# Substitutions in a nanobody against acylphosphatase

The target is acylphosphatase from *Anaeramoeba flamelloides*.

Target sequence: MTESVTKYFRAIGDVQGVFFRKTICLAAKFKGLVGGASNLSNGQVEFILTGKEDTISQLIKSIEKTKPLNNFGAEVIDVLEVKKGRDLESHQMTTLNVTSFSMLHTYI

Starting nanobody, numbered sequentially along the chain: EVQLVESGGGVVQPGGSLRLSCVASRISVSTYDMAWYRQTPGNQRDWLATIRPDGRLFYADSVKGRFTVSRDNAKNTVYLQMNSLRPEDTALYYCRDPTDGYWGQGTLVTVSS

Modelled complex:
Amino acid sequence: MTESVTKYFRAIGDVQGVFFRKTICLAAKFKGLVGGASNLSNGQVEFILTGKEDTISQLIKSIEKTKPLNNFGAEVIDVLEVKKGRDLESHQMTTLNVTSFSMLHTYI
Amino acid sequence: EVQLVESGGGVVQPGGSLRLSCVASRISVSTYDMAWYRQTPGNQRDWLATIRPDGRLFYADSVKGRFTVSRDNAKNTVYLQMNSLRPEDTALYYCRDPTDGYWGQGTLVTVSS
Repeated sequence: MTESVTKYFRAIGDVQGVFFRKTICLAAKFKGLVGGASNLSNGQVEFILTGKEDTISQLIKSIEKTKPLNNFGAEVIDVLEVKKGRDLESHQMTTLNVTSFSMLHTYI
Repeated sequence: EVQLVESGGGVVQPGGSLRLSCVASRISVSTYDMAWYRQTPGNQRDWLATIRPDGRLFYADSVKGRFTVSRDNAKNTVYLQMNSLRPEDTALYYCRDPTDGYWGQGTLVTVSS
């Protein structure tokens, strides 16, 4: 079976100020992934996912397909896998520190 | 298989304009998201602009107000109108179908005095 892998991504779209980082981290945590997400100054979000490759792929497809991602209107127009990103501990939000928020409904 | 063919690149002076074209096959530009990216040597491809099927337009802050994405459904073509060009706009420009993940081959734009 596949071993745990780490992949780095950038999300493009309406992804800042709409609880996107929290939405990704909650979804990743629910699926048993470890991850983190950070806003970039150019309006994009970078994120990291570690876990089973099939599970990572499923989450990425869900992020790409689901419009909106949450009840605050988060919407992704593209996701790119990138070669490098910041380490998990350097992210603004991670699966380790993410907390639920009762007014947030996620659809992924 | 989807093919995307960019054209319209060239050499232009700072402050000049160029219009890039991307002709698509096997998908309709009217029903698919279509995007423009660019890449400089040693760097990742940077997102510039996206046009959605419903006509919504998205632009990176670095090009907002200078670049305009549009499409001609009859020609199955997406355009990138680039105005007020700067030396930092020098790059290889790519058309992309984000839904299927396809890239064109790229067209080179050089902005040089």

All structures and outcomes here come from computation, and none has been measured in an experiment.

## T50D+R56K

The binder's Thr50 rests against target Ile77, and its Arg56 forms a salt bridge with target Glu75. What happens if these CDR2 residues become aspartate and lysine?

Predicted binding is far weaker, and the starting design remains the incumbent, the best so far. The mutant has no reliable pose from which to read contacts. Lysine keeps the positive charge, so the likelier culprit is a carboxylate beside a hydrophobic isoleucine.

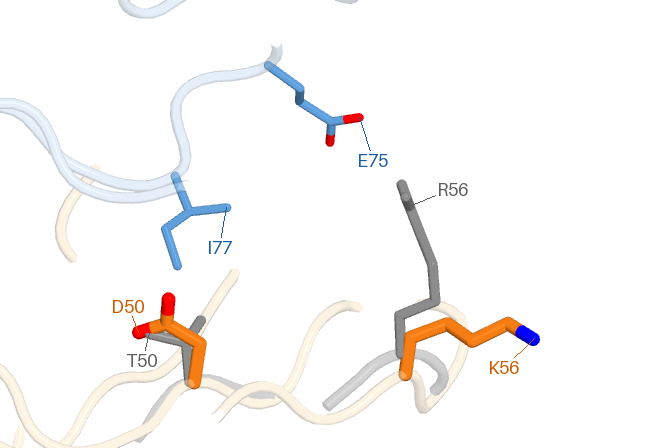
T50D+R56K laid onto the incumbent's pose near target Glu75 and Ile77, with old side chains gray, new ones orange and target residues blue. Throughout, dashed lines are the polar contacts of just the one model drawn; some don't hold up in repeat predictions, and the text doesn't count them.

## D33T+R52Y

Binder Asp33 grazes target Ile77, while binder Arg52 pairs with target Glu75 and lies against the like-charged target Lys67. Would threonine and tyrosine suit these places better?

The mutant scores far below the incumbent and cannot be placed with confidence. Losing the salt bridge may cost more than relieving the repulsion gains, though D33T could contribute.

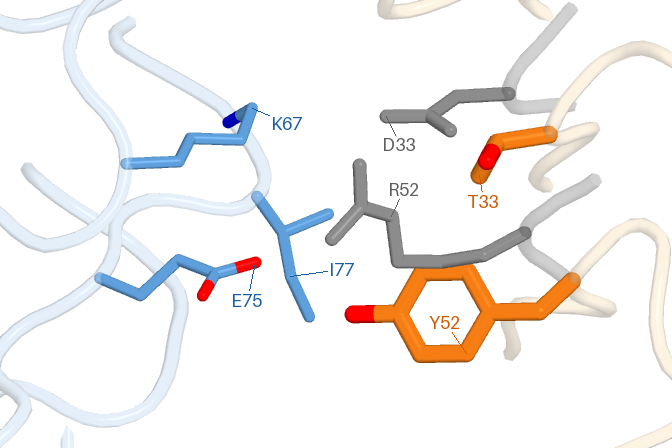
D33T+R52Y with target Lys67, Glu75 and Ile77.

## L57A+F58Y

In CDR2, Leu57 has no lasting contact with the target, and Phe58 leans on target Ile77. What comes of trimming the first and adding a hydroxyl to the second?

Computed binding goes down. Tyr58 still meets Ile77 and Ala57 finds no partner, so the contacts leave the drop unexplained.

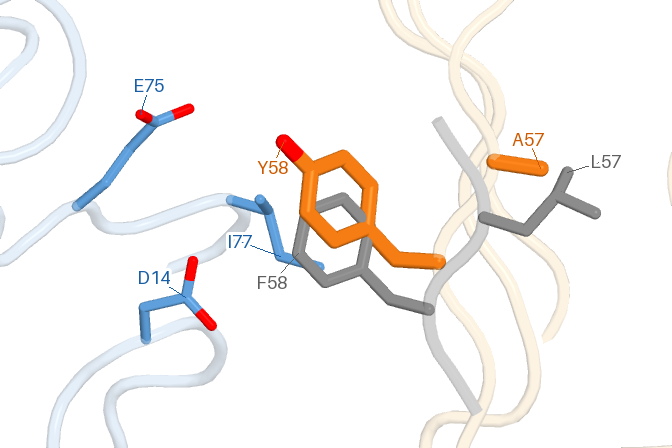
L57A+F58Y with target Asp14, Glu75 and Ile77.

## F58H+P98T

Can histidine replace the binder's Phe58 against target Ile77, while threonine replaces CDR3's Pro98 against target Asp78?

By the model, this mutant is much less likely to bind, and no convincing pose emerges. A smaller, more polar ring may cover isoleucine poorly, but its effect cannot be separated from that of P98T.

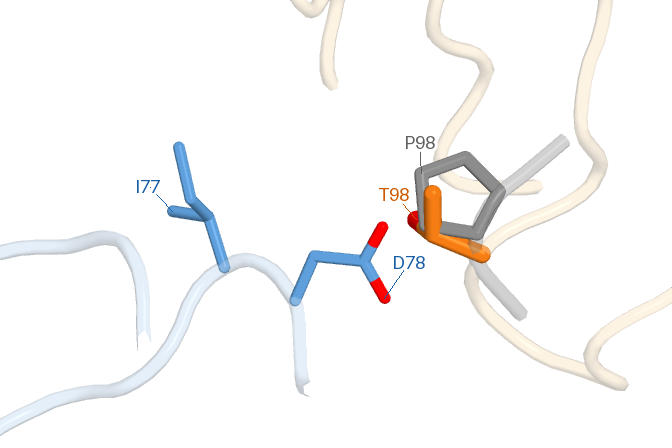
P98T with target Ile77 and Asp78.

## D54S+F58Y

Suppose binder Phe58, on target Ile77, again becomes tyrosine, this time with serine replacing Asp54, a CDR2 residue without a steady target contact. Which way does the prediction move?

Predicted binding is stronger, and both substitutions enter the new incumbent. Tyr58 stays on Ile77, Ser54 has no regular partner, and binder Arg56 gains a salt bridge to target Asp14. Removing a nearby negative charge may free that arginine to reach it. Since F58Y has now accompanied both a loss and a gain, its companion substitution seems to matter.

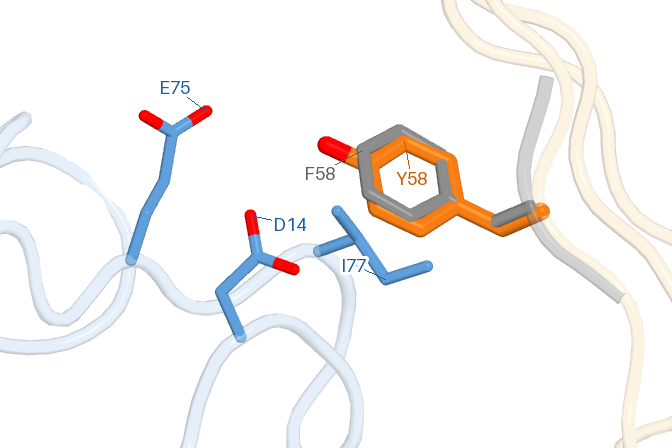
F58Y with target Asp14, Glu75 and Ile77.

## D33N+Y58F

Binder Asp33 brushes target Ile77, and binder Tyr58 sits against it. What if one loses its charge and the other its hydroxyl?

The modelled interface deteriorates sharply. Asn33 and Phe58 keep those contacts, but the bridge from binder Arg56 to target Asp14 disappears. One or both of the old residues may help position that arginine.

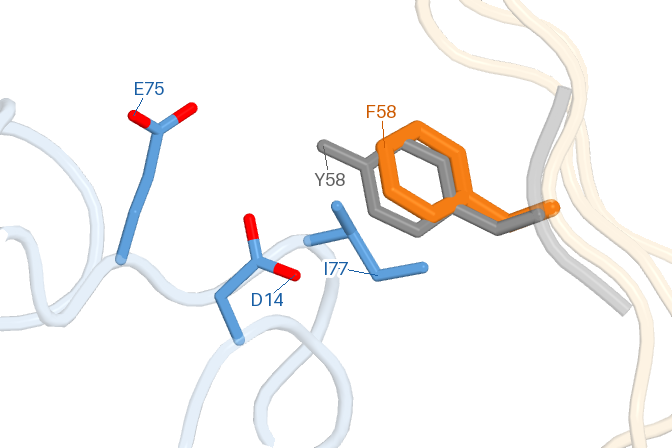
Y58F with target Asp14, Glu75 and Ile77.

## Y32R+P98A

Tyr32 in CDR1 makes no consistent contact with the target, whereas binder Pro98 touches target Asp78. How do arginine and alanine fare in their places?

This mutant scores above the incumbent and replaces it, carrying both substitutions forward. Arg32 has no steady partner, Ala98 still touches Asp78, and binder Arg96 now packs against that aspartate as well as pairing with its charge. Removing proline may let CDR3 settle closer, and extra positive charge may suit this acidic site, but neither effect is isolated.

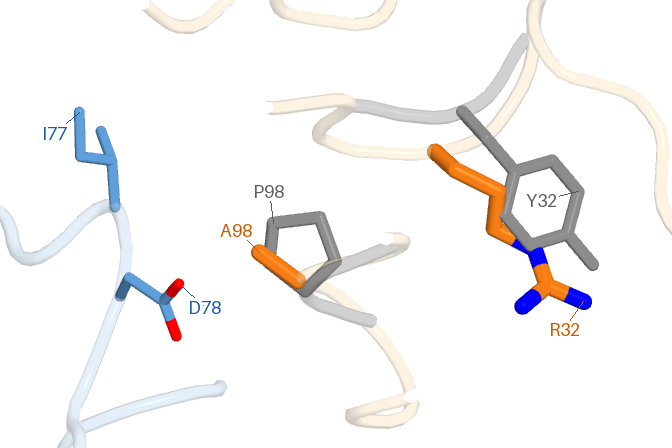
Y32R+P98A with target Ile77 and Asp78.

## D33N+Y58F

In this incumbent, Asp33 skims target Lys67 and Ile77, while Tyr58 lies on Ile77 and hydrogen-bonds to target Asp14. Do asparagine and phenylalanine behave differently in this setting?

Computed binding goes down again, though less steeply. Phe58 keeps Ile77 but cannot make the hydrogen bond, Asn33 grazes only Ile77, and binder Arg52 comes away from Lys67. The missing hydroxyl is a plausible part of the cost.

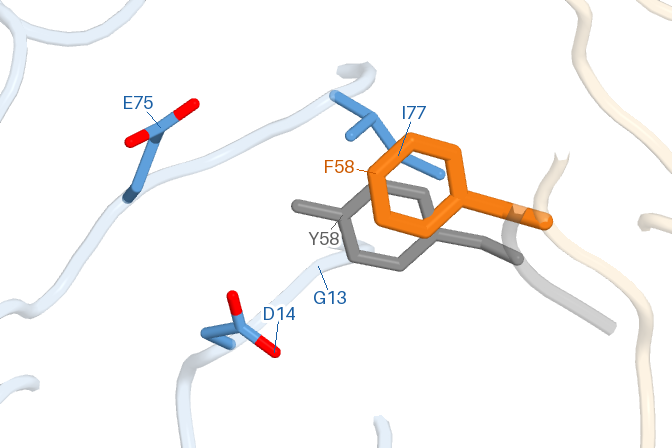
Y58F with target Gly13, Asp14, Glu75 and Ile77.

## R52D+Y58F

Binder Arg52 bridges to target Glu75 but sits against target Lys67. Could aspartate exploit that lysine, in a mutant that also removes binder Tyr58's hydroxyl from target Asp14?

Predicted binding is weaker. Asp52 makes no lasting contact, Phe58 retains only target Ile77, and binder Arg56 switches from Asp14 to Glu75. Asp14 thus loses two partners, which probably contributes to the decline.

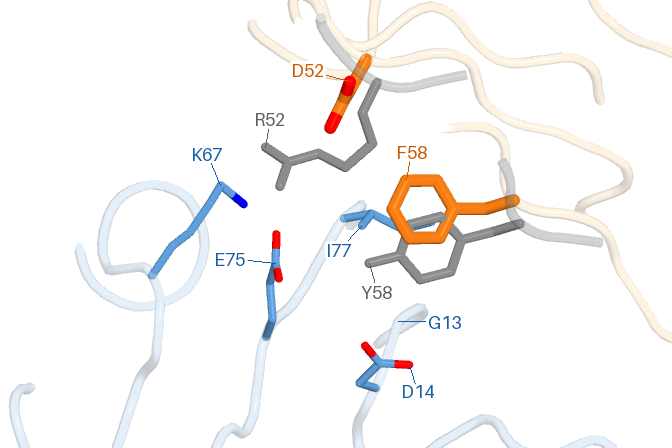
R52D+Y58F with target Asp14, Lys67, Glu75 and Ile77.

## R56L+A98D

What if leucine replaces binder Arg56, the partner of target Asp14, and aspartate replaces binder Ala98, which touches target Asp78?

The model finds this mutant far less likely to bind and gives it no dependable pose. Either substitution could be responsible: leucine cannot form a salt bridge, and Asp98 would bring two carboxylates together.

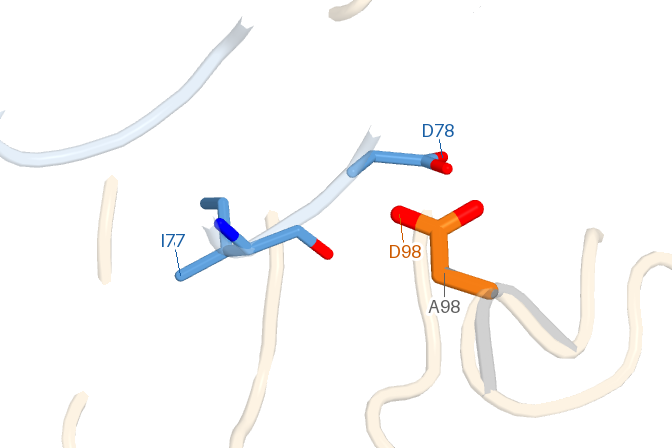
A98D laid onto the incumbent's pose, with target Ile77 and Asp78.

## S28T+R52D

Ser28 in CDR1 has no regular target contact, while binder Arg52 meets target Lys67 and Glu75. How does the charge reversal at 52 fare alongside S28T?

Computed binding falls a long way. Neither new residue engages the target steadily, and binder Tyr58 loses its hydrogen bond to target Asp14. This time binder Arg56 does not take over Glu75, which may explain why the loss exceeds that of R52D+Y58F.

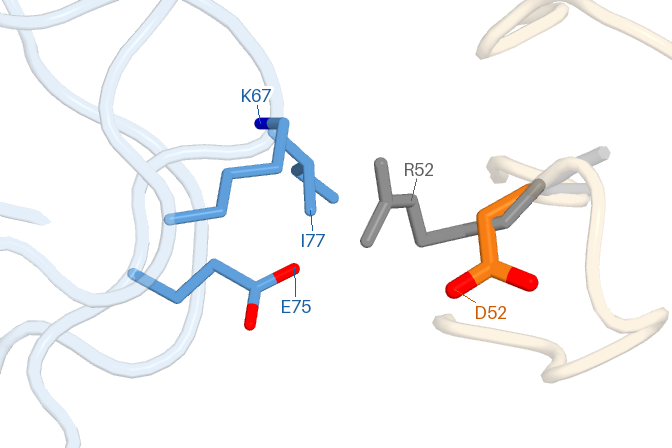
R52D with target Lys67, Glu75 and Ile77.

## R56Y+Y58F

The binder holds target Asp14 through Arg56's salt bridge and Tyr58's hydrogen bond. Can a tyrosine at 56 do that work if 58 becomes phenylalanine?

The mutant scores below the incumbent. Tyr56 finds no stable partner and Phe58 keeps only its contact with target Ile77, so the loss likely reflects the two missing links to Asp14.

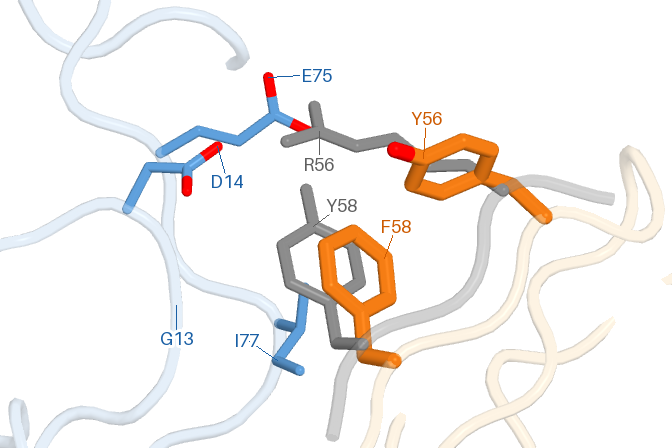
R56Y+Y58F with target Gly13, Asp14, Glu75 and Ile77.

## T50V+R56Y

Valine resembles threonine in shape but has no hydroxyl. What follows when it replaces binder Thr50 against target Ile77, while tyrosine replaces binder Arg56 at target Asp14?

The modelled interface deteriorates greatly. Val50 stays on Ile77, but Tyr56 holds nothing steadily. Binder Asp33 and Arg52 close in on Ile77, while binder Trp47 leaves it. Binder Tyr37 also loses target Ile12, and Arg52 its packing on target Lys67. As the previous R56Y mutant suffered less, valine may be unsettling the neighbouring framework contacts.

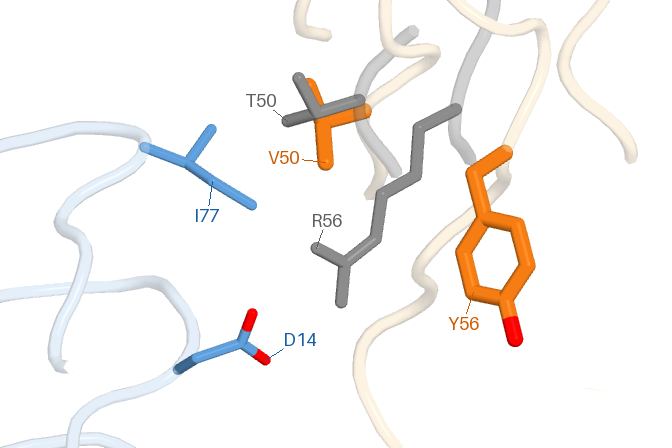
T50V+R56Y with target Asp14 and Ile77.

## Y58F+A98P

Binder Tyr58 contacts target Asp14 and Ile77, and binder Ala98 contacts target Asp78. Does it matter if both return to their starting identities?

Predicted binding is weaker. Phe58 and Pro98 preserve the packing, but the hydrogen bond to Asp14 is gone. That again suggests a useful hydroxyl, although proline's rigidity may share the blame.

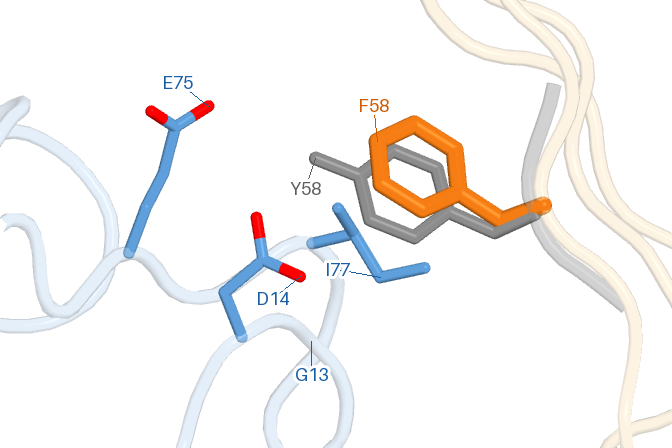
Y58F with target Gly13, Asp14, Glu75 and Ile77.

## R52Y+A98E

Consider tyrosine for binder Arg52, beside target Lys67 and Glu75, and glutamate for binder Ala98, beside target Asp78. What should we expect?

This mutant scores far below the incumbent, with no trustworthy pose. Tyrosine cannot supply the charge that pairs with Glu75, and glutamate probably repels Asp78.

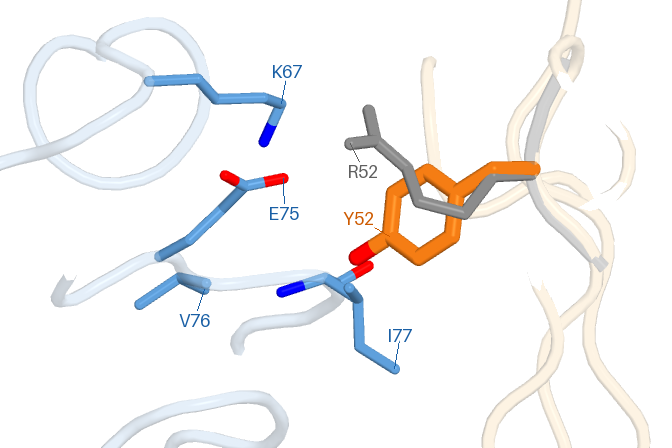
R52Y laid onto the incumbent's pose, with target Lys67, Glu75, Val76 and Ile77.

## R96K+A98P

Binder Arg96 both lies against target Asp78 and forms a salt bridge with it, and binder Ala98 touches the same residue. Is lysine an adequate stand-in at 96, with proline back at 98?

Computed binding drops steeply. Lys96 keeps the salt bridge but loses the packing, while Pro98 still meets Asp78. A98P also appeared in the milder loss with Y58F, which suggests that arginine's broad, flat guanidinium group offers something beyond charge.

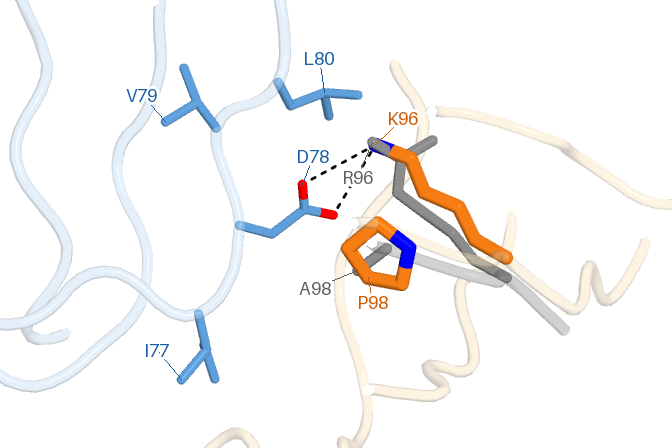
R96K+A98P with target Ile77, Asp78, Val79 and Leu80.

## R56Y+R96V

The binder's Arg56 and Arg96 pair with target Asp14 and Asp78, respectively. Can tyrosine and valine offer packing in exchange for those charges?

By the model, the mutant is much less likely to bind, and its position on the target is uncertain. Giving up two salt bridges at once is the probable reason.

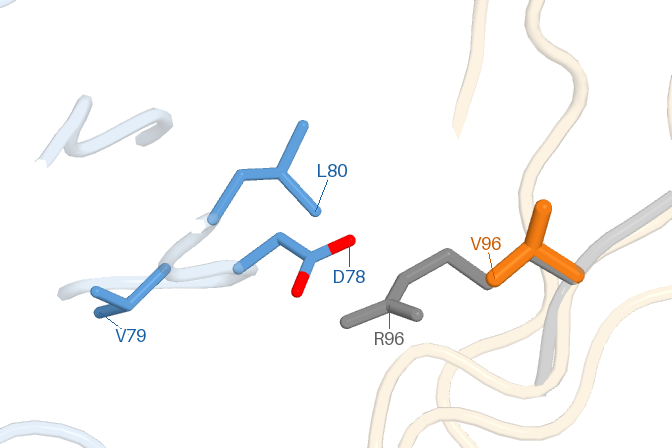
R96V laid onto the incumbent's pose, with target Asp78, Val79 and Leu80.

## T50R+R56E

What happens when arginine replaces binder Thr50 on target Ile77, and glutamate replaces binder Arg56 opposite target Asp14?

Predicted binding is far weaker, and the model settles on no clear pose. Arginine may be too bulky and polar for the space by Ile77, and glutamate would be expected to repel Asp14.

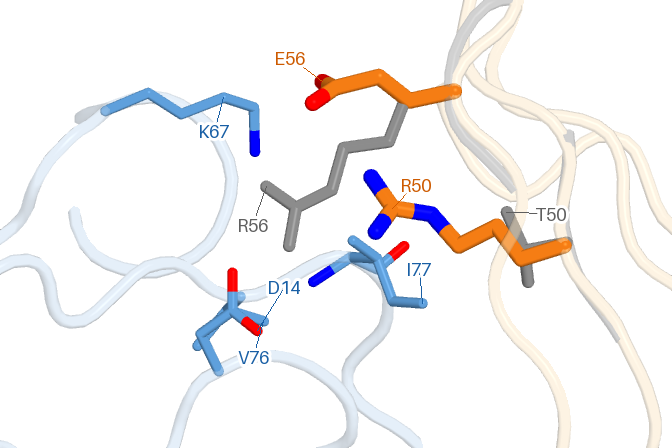
T50R+R56E laid onto the incumbent's pose, with target Asp14, Lys67, Val76 and Ile77.

## What this target wants from a binder

The best design carries Y32R+D54S+F58Y+P98A. It scores far above the starting nanobody, and its interface is predicted with moderate confidence.

Final sequence: EVQLVESGGGVVQPGGSLRLSCVASRISVSTRDMAWYRQTPGNQRDWLATIRPSGRLYYADSVKGRFTVSRDNAKNTVYLQMNSLRPEDTALYYCRDATDGYWGQGTLVTVSS

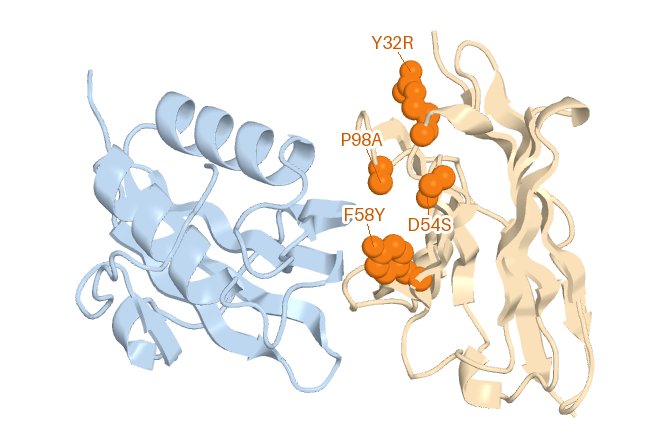
The final complex, with the target pale blue, the binder pale orange and the side chains that differ from the start as orange spheres.

The predictions favor a binder that covers the target's hydrophobic strand residues and meets the surrounding acids with arginines. Binder Arg52 pairs with target Glu75, Arg56 with target Asp14, and Arg96 with target Asp78. Every mutant replacing one of these scores lower, even with lysine, though each also carries a second substitution.

Around target Ile77, the model prefers a small threonine at binder position 50 and a tyrosine at 58, whose ring packs while its hydroxyl reaches Asp14. Alanine suits binder position 98 beside Asp78. Binder Arg32 and Ser54 make the nanobody more positive without steady target contacts, and their separate contributions are unknown.

The framework supplies the rest, although no mutant tests it. Its Tyr37 lies on target Ile12 and Leu80 and hydrogen-bonds to Asp78, its Trp47 covers Ile12 and Ile77, its Gln44 meets target Val82, and its Trp103 meets Leu80.

The predictions argue against acidic side chains at binder positions 50, 52, 56 and 98, against trading the three arginines for aromatic or aliphatic residues, and against assuming that a conservative change at 50, 58 or 96 is harmless.